# Fitting a helical minibinder to a PKD domain-containing protein

The surface this binder covers is a set of beta strands and an adjoining loop on a PKD domain-containing protein from Gillisia marina. It mixes hydrophobic side chains with polar groups and lysines, and the 67-residue binder lays two helices across it. All structures and outcomes here are computed, and none is measured.

Target sequence: TTQDLTVIVTQDEPAVITPEEVNDGSTDNCGELIFSLDRDTFDKPGVYEVVLTATDASGNTSQATATITVKREGADPKQAHVVPTMLTRTSIAKVILPFNGRISEVHVMETETNNYKVFEGNKKNTMQIDIAPMKGTLLVKIIDAEGNVYMKKLIAL

Starting binder sequence: MSREVRRLEERDEALWRRIARRLERAISDADDAAARGELTPAAIRRVDRLWDELVRARRRIRRLRRQ

The two are predicted to dock like this:
Amino acid sequence: TTQDLTVIVTQDEPAVITPEEVNDGSTDNCGELIFSLDRDTFDKPGVYEVVLTATDASGNTSQATATITVKREGADPKQAHVVPTMLTRTSIAKVILPFNGRISEVHVMETETNNYKVFEGNKKNTMQIDIAPMKGTLLVKIIDAEGNVYMKKLIAL
Amino acid sequence: MSREVRRLEERDEALWRRIARRLERAISDADDAAARGELTPAAIRRVDRLWDELVRARRRIRRLRRQ
């Protein structure tokens, strides 16, 4: 009477599941059941097995297992920014990841000329990049230490 | 340089520009969707695929220019 779930974890929010989600959404036709999980919170990607326990009014219990696949998604704007988005008087932009994010690499592609720069990350949540002498529309790929990828756009005038 | 090599370079340059425009639009669409809380894994994968295509097109162009 369980179902397997796929849930998403972010850097600032663990994935939280409820017994009702694991119980495939069914209601009990025979009376009142209380459902509980041996684990309901996940902060890292992976595949986990959880145990759903159903307890009836008499205290009898039954158990079933479910597989929880926890994935990390990249490219969430709350989690990555490049500022300013339009560079007019400077060639320096700032890359920003969430509080605990660590920058591993930043790639910049100049679309008009196909020029390409790679900046080695500083393993911190912010870093500056100097895109000179690039101009026009620049496409930016940010890779964090966990392999998450974020894509952004800049305009350099 | 042969006329055939020049034709291939011009074709790959056109392909580059087409992919670059698609990637720019895909990034903008993903940013807009994320602002509404509607960003999907499929949208992210599309951006990733387009980036990889652009890198491959870049490699072909640069190889042709060295000939």

Each step makes one or more substitutions in the reference, the best binder so far, and compares the variant with it.

## Step 1

What happens to affinity when I61->V is introduced into the binder?

Prediction: Affinity falls sharply. In helix 2, either side chain only grazes target N114. Elsewhere, binder W16 loses its hydrogen bond to the target's T111 backbone, while binder L39 reaches target P77 and binder W51 hydrogen-bonds to target Y116. These changes do not clearly explain so large a drop.

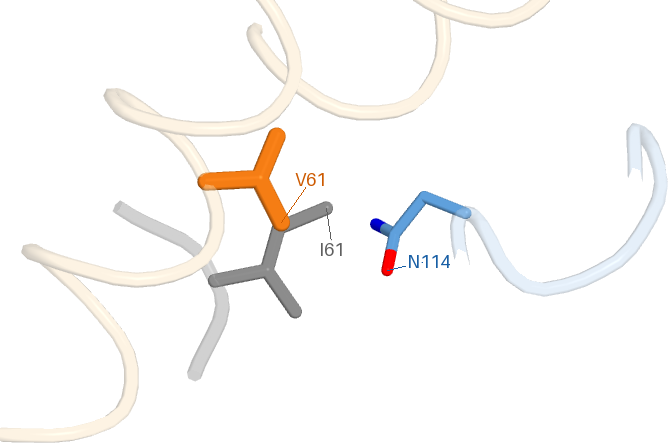
I61->V beside target N114, with the old side chain gray, the new one orange and target residues blue. Each close-up shows one of several predicted models, with close polar atoms joined by dashes; the text follows the consensus of the predictions, so the two can differ.

## Step 2

Do L23->V, D48->V and D52->P damage the interface?

Prediction: Yes, binding likely suffers badly, and no reliable complex emerges. In the reference, L23 rests on target L139, D48 skims target V149 and M151, and D52 has no lasting contact. Valine shortens the reach from helix 1, and proline may disrupt helix 2, but their effects cannot be separated.

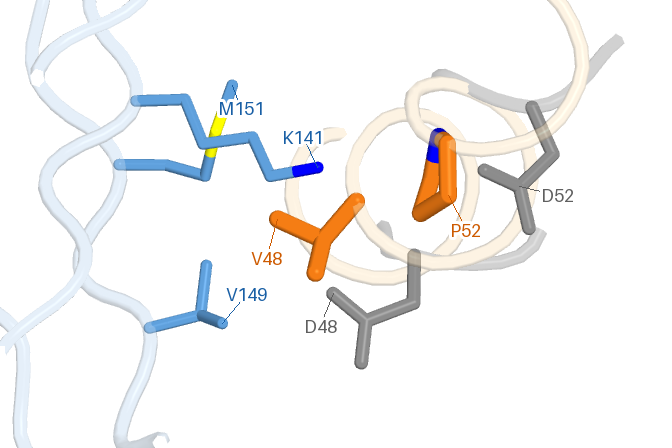
D48->V and D52->P, with target K141, V149 and M151.

## Step 3

If W16->H, W51->L and R58->V were made, would binding suffer?

Prediction: Yes, severely, leaving the binder's placement uncertain. Reference W16 covers target M109, T111 and N114, W51 spans the strands from target H107 to M151, and R58 hydrogen-bonds to the target's N114 backbone. Every replacement is smaller, which probably leaves too much surface uncovered.

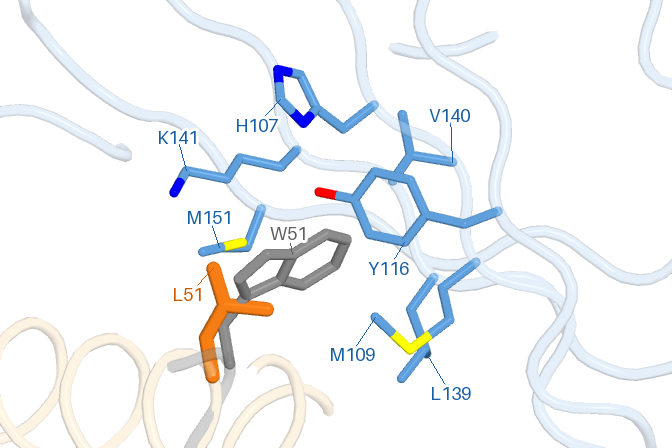
W51->L overlaid on the reference pose, with target H107, Y116, L139 and M151.

## Step 4

Is the R58->N variant a stronger or weaker binder than the reference?

Prediction: Much weaker, with no dependable docking position. From helix 2, arginine lies along target N114 and Y116 and hydrogen-bonds to the N114 backbone. Asparagine can also donate hydrogen bonds, but is probably too short to do both jobs.

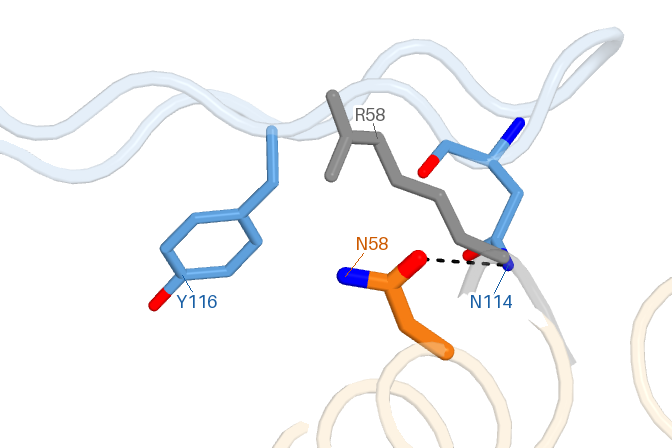
R58->N beside target N114 and Y116.

## Step 5

Would you expect E38->T to loosen the binder's hold?

Prediction: No, the hold is about the same. Neither residue makes lasting target contact from this binder loop, which may be why the charge is dispensable. The reference stays.

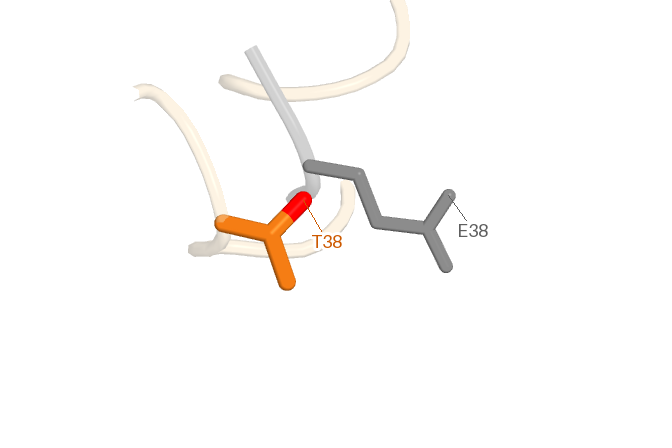
E38->T, with no target residue close enough to draw.

## Step 6

Does binding get worse or better with E24->D, I27->S and D31->N?

Prediction: Far worse, most likely, and the complex cannot be modelled with confidence. Along reference helix 1, E24 and D31 form salt bridges with target K153 and K152 respectively, and I27 lies against target M151 and K152. Shortening one acid, neutralizing the other and losing hydrophobic bulk could each contribute.

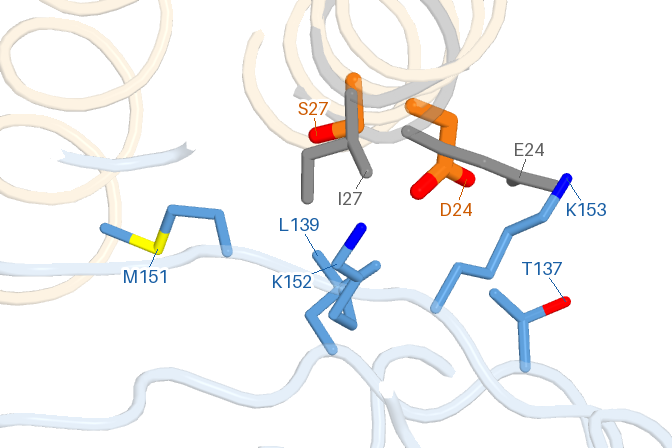
E24->D and I27->S overlaid on the reference pose, with target M151, K152 and K153.

## Step 7

How does affinity respond to A20->E, D31->N and I44->L?

Prediction: It falls steeply, with no trustworthy binding arrangement. Reference A20 sits against target T111, where glutamate may be too large, and asparagine cannot reproduce D31's salt bridge to target K152. Binder I44 has no consistent contact. No single cause is isolated.

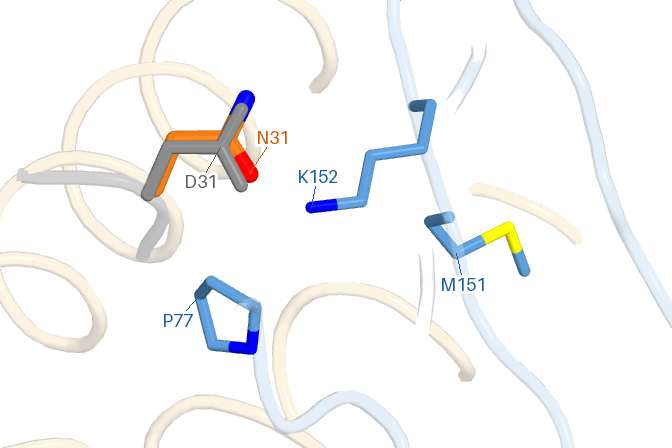
D31->N overlaid on the reference pose, with target P77, M151 and K152.

## Step 8

Would W16->Y, V55->F and R58->M harm the interface?

Prediction: Yes, binding likely suffers. Binder Y16 keeps the hydrogen bond to the target's T111 backbone but loses packing against that residue. F55 presses on target Y116, which valine only brushes. M58 still lies along target N114 and Y116 but cannot make arginine's backbone hydrogen bond, a plausible part of the cost.

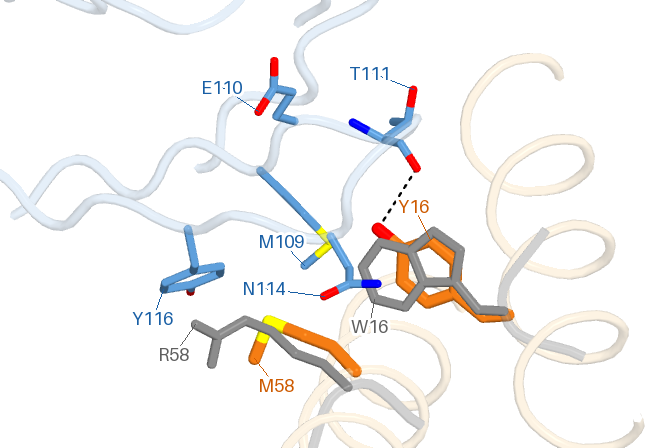
W16->Y and R58->M, with target M109, T111, N114 and Y116.

## Step 9

With P41->R, V47->R and D48->T in place, would binding suffer?

Prediction: Yes, greatly, and the binder finds no convincing position. In reference helix 2, P41 has no stable contact, V47 meets target M151, and D48 lightly touches target V149 and M151. The combination adds considerable positive charge, but the contacts do not reveal which substitution matters.

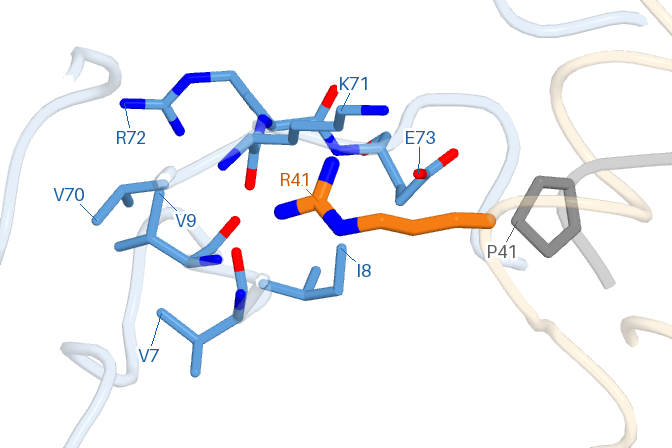
P41->R overlaid on the reference pose, with target V9, K71, R72 and E73.

## Step 10

Is the variant with P41->L, I44->A and R58->K stronger or weaker?

Prediction: Far weaker. Binder positions 41 and 44 stay clear of the target. K58 hydrogen-bonds to the backbone of target E110 and T113 instead of N114, and leaves Y116. The binder shifts, pulling W16 off target M109 and both W16 and A20 out of their packing with target T111. Positive charge alone seems insufficient at position 58.

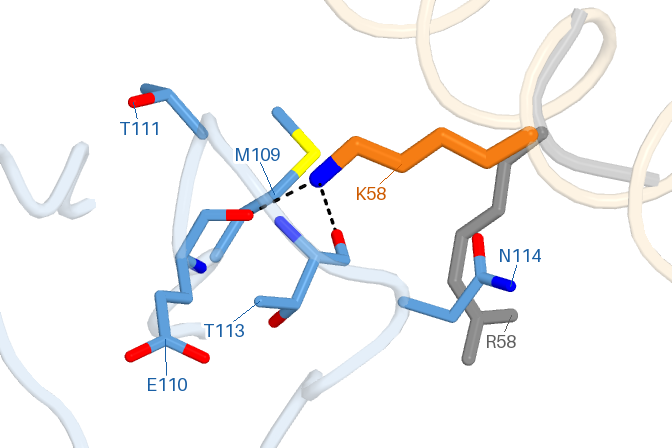
R58->K with the old binder overlaid on the new pose, beside target E110, T113 and N114.

## Step 11

Should A20->F, L23->I and R58->M loosen the binder's grip?

Prediction: Yes, drastically, and no credible complex results. Phenylalanine may crowd target T111 where alanine fits, isoleucine reshapes the side chain facing target L139, and methionine cannot supply R58's hydrogen bond. Any of these could be responsible.

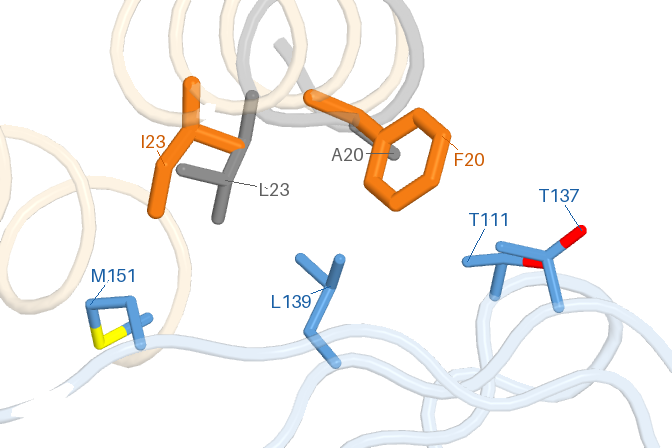
A20->F and L23->I, with target T111, T137, L139 and M151.

## Step 12

Does binding get worse or better with W16->F?

Prediction: Far better, most likely. From helix 1, phenylalanine covers target M109, T111 and N114 as tryptophan does, though without the hydrogen bond to the T111 backbone. Binder R58 now also meets target M109, and binder R62 hydrogen-bonds to the backbone and side chain of target N114. The smaller ring may let helix 2 settle closer. This variant becomes the reference.

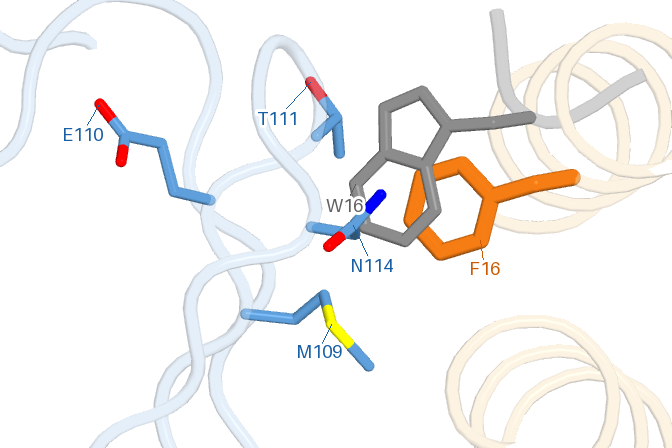
W16->F, with target M109, E110, T111 and N114.

## Step 13

What do E13->R, A35->E and P41->R do to affinity?

Prediction: Affinity holds about steady. Binder R13 grazes target T113 and N114, and E35 grazes target K78, where the old residues have no lasting contact. R41 forms a salt bridge with target E73, and binder L39 reaches target D76 and P77. These additions bring no clear net gain, so the reference stays.

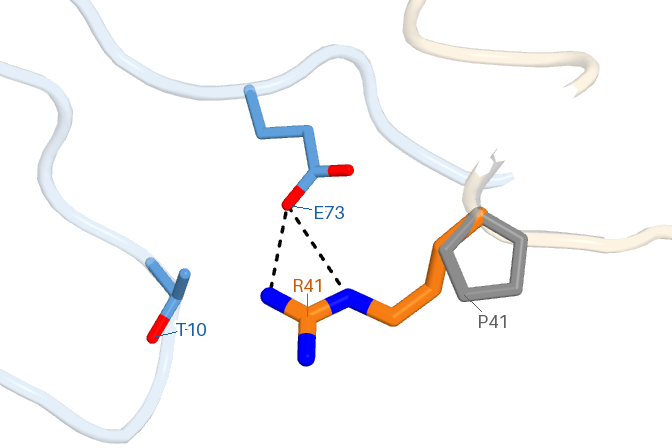
P41->R with the old binder overlaid on the new pose, beside target T10 and E73.

## Step 14

Do P41->N, W51->Y and R62->N weaken the interface?

Prediction: Yes, likely by a wide margin, with no well-defined bound position. Reference P41 only brushes target V47, but W51 covers much of the strand surface and R62 hydrogen-bonds to target N114 and N115. A smaller ring and a shorter polar side chain may both fall short.

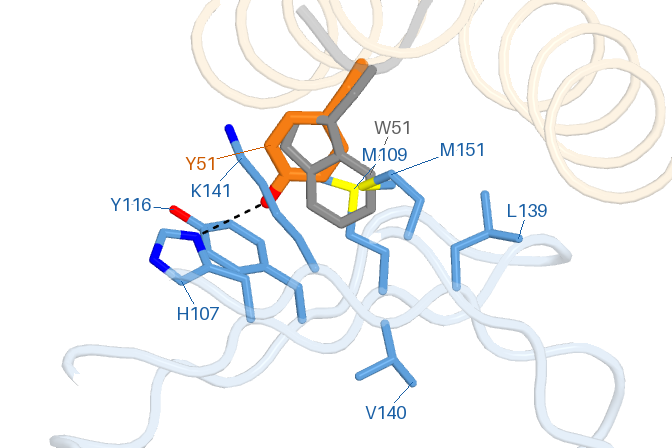
W51->Y, with target H107, Y116, L139, K141 and M151.

## Step 15

If E24->Q, P41->I and L54->K were made, would binding be hurt?

Prediction: Yes, heavily, and the docking becomes unreliable. Glutamine lacks the charge that pairs E24 with target K153, while lysine puts a charge where L54 meets hydrophobic target M109. Both seem likelier causes than replacing the lightly engaged P41, though neither is isolated.

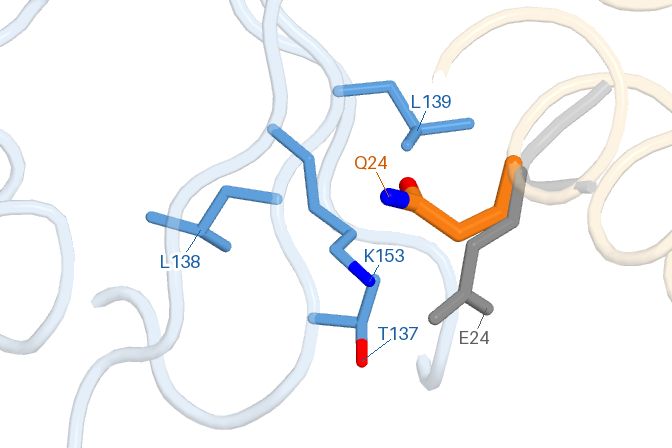
E24->Q overlaid on the reference pose, with target T137, L139 and K153.

## Step 16

Do A30->V, P41->R and V47->R make a stronger or weaker binder?

Prediction: Stronger. V30 reaches target P77, which alanine does not, and binder L39 joins it. R41 lies against target T10 and forms salt bridges with target E13 and E73. R47 keeps valine's contact with target M151 and adds a hydrogen bond to the target's V149 backbone. Binder V55 gains contact with target Y116, while E24 leaves target T137.

The wider footprint probably helps, but credit is shared. Both arginines also appear in step 9, so their value seems to depend on the surrounding sequence. This variant becomes the reference.

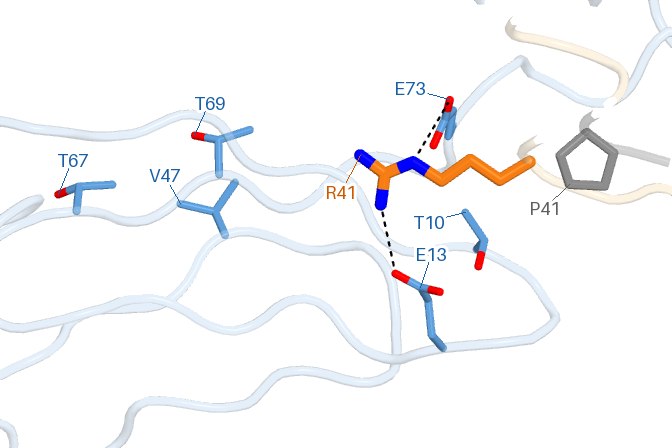
P41->R, with target T10, E13 and E73.

## Step 17

Would you expect L39->V, W51->F and R58->Y to loosen the hold?

Prediction: Yes, it loosens. V39 no longer reaches target P77, and F51 gives up target L139 and V140. Y58 adds contact with target N115 but lacks arginine's bond to the N114 backbone. Binder R62 also loses its bonds to target N114, and R41 its salt bridge to target E13. These losses probably add up.

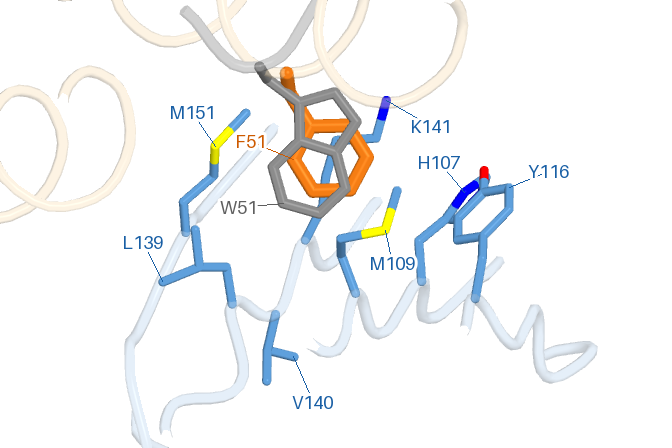
W51->F, with target H107, Y116, L139, V140 and M151.

## Step 18

Is binding worse or better with T40->N?

Prediction: Most likely neither. Threonine in the binder's loop just brushes target D12, and asparagine makes no regular contact. Binder R41 loses its salt bridge to target E13, suggesting that this pairing is not essential. The reference stays.

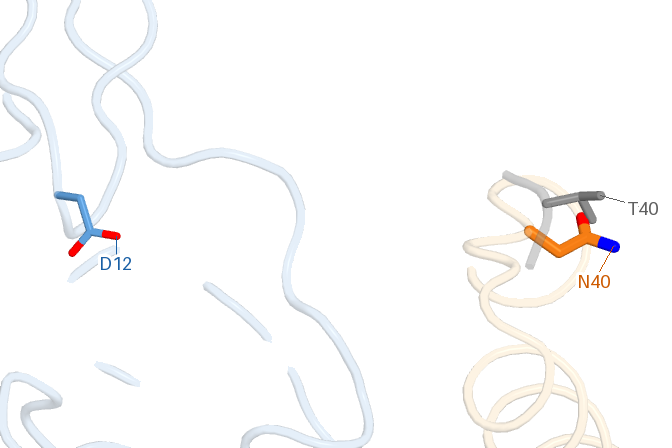
T40->N beside target D12.

## Step 19

What happens to affinity with A20->Y, V30->N and L39->Q?

Prediction: It falls a long way. Y20 extends from target T111 to T137 and L139, but polar N30 and Q39 both leave target P77. The binder shifts: despite new hydrogen bonds elsewhere, F16, I27 and A34 lose contact with target M109, K152 and P77 respectively. Added bulk and lost hydrophobic cover may both contribute.

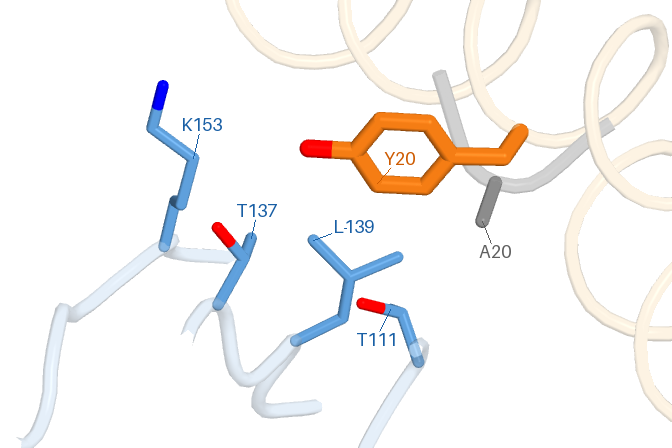
A20->Y, with target T111, T137, L139 and K153.

## What this target wants from a binder

The best design is the step 16 variant, carrying W16->F, A30->V, P41->R and V47->R. It is predicted to bind far better than the starting design, with a confidently modelled interface.

Final binder sequence: MSREVRRLEERDEALFRRIARRLERAISDVDDAAARGELTRAAIRRRDRLWDELVRARRRIRRLRRQ

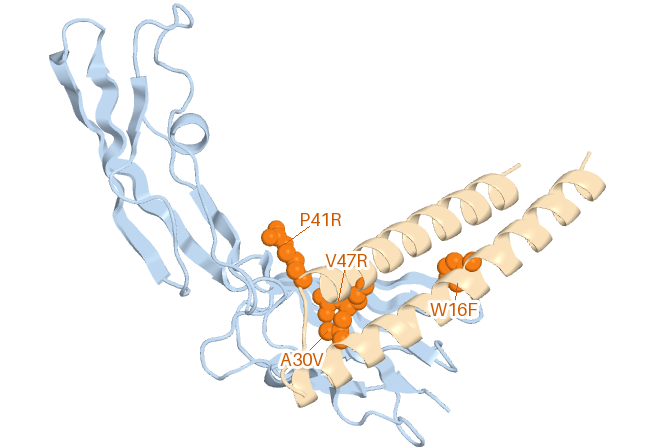
The final complex, with the target pale blue, the binder pale orange and side chains that differ from the start as orange spheres.

The predictions favor a hydrophobic core over the target's strands, centered on binder W51 and flanked by L23, I27 and L54. At the target's T111 to N114 loop, they favor phenylalanine at binder position 16, a small residue at 20, and arginines at 58 and 62 for long-reaching hydrogen bonds. Binder E24 and D31 supply acidic partners for target K153 and K152.

At the edge, the predictions favor nonpolar V30, A34 and L39 around target P77, together with binder R41 near target E73 and binder R47 at the V149 backbone. Binder loop positions 38 and 40 tolerate the substitutions tried.

The predictions argue against replacing R58 with asparagine or trimming I61 to valine, each costly alone. On weaker evidence from combined substitutions, they also disfavor shrinking W51, enlarging A20, neutralizing the two acids, and putting polar side chains against target M109 or P77 in place of hydrophobic ones.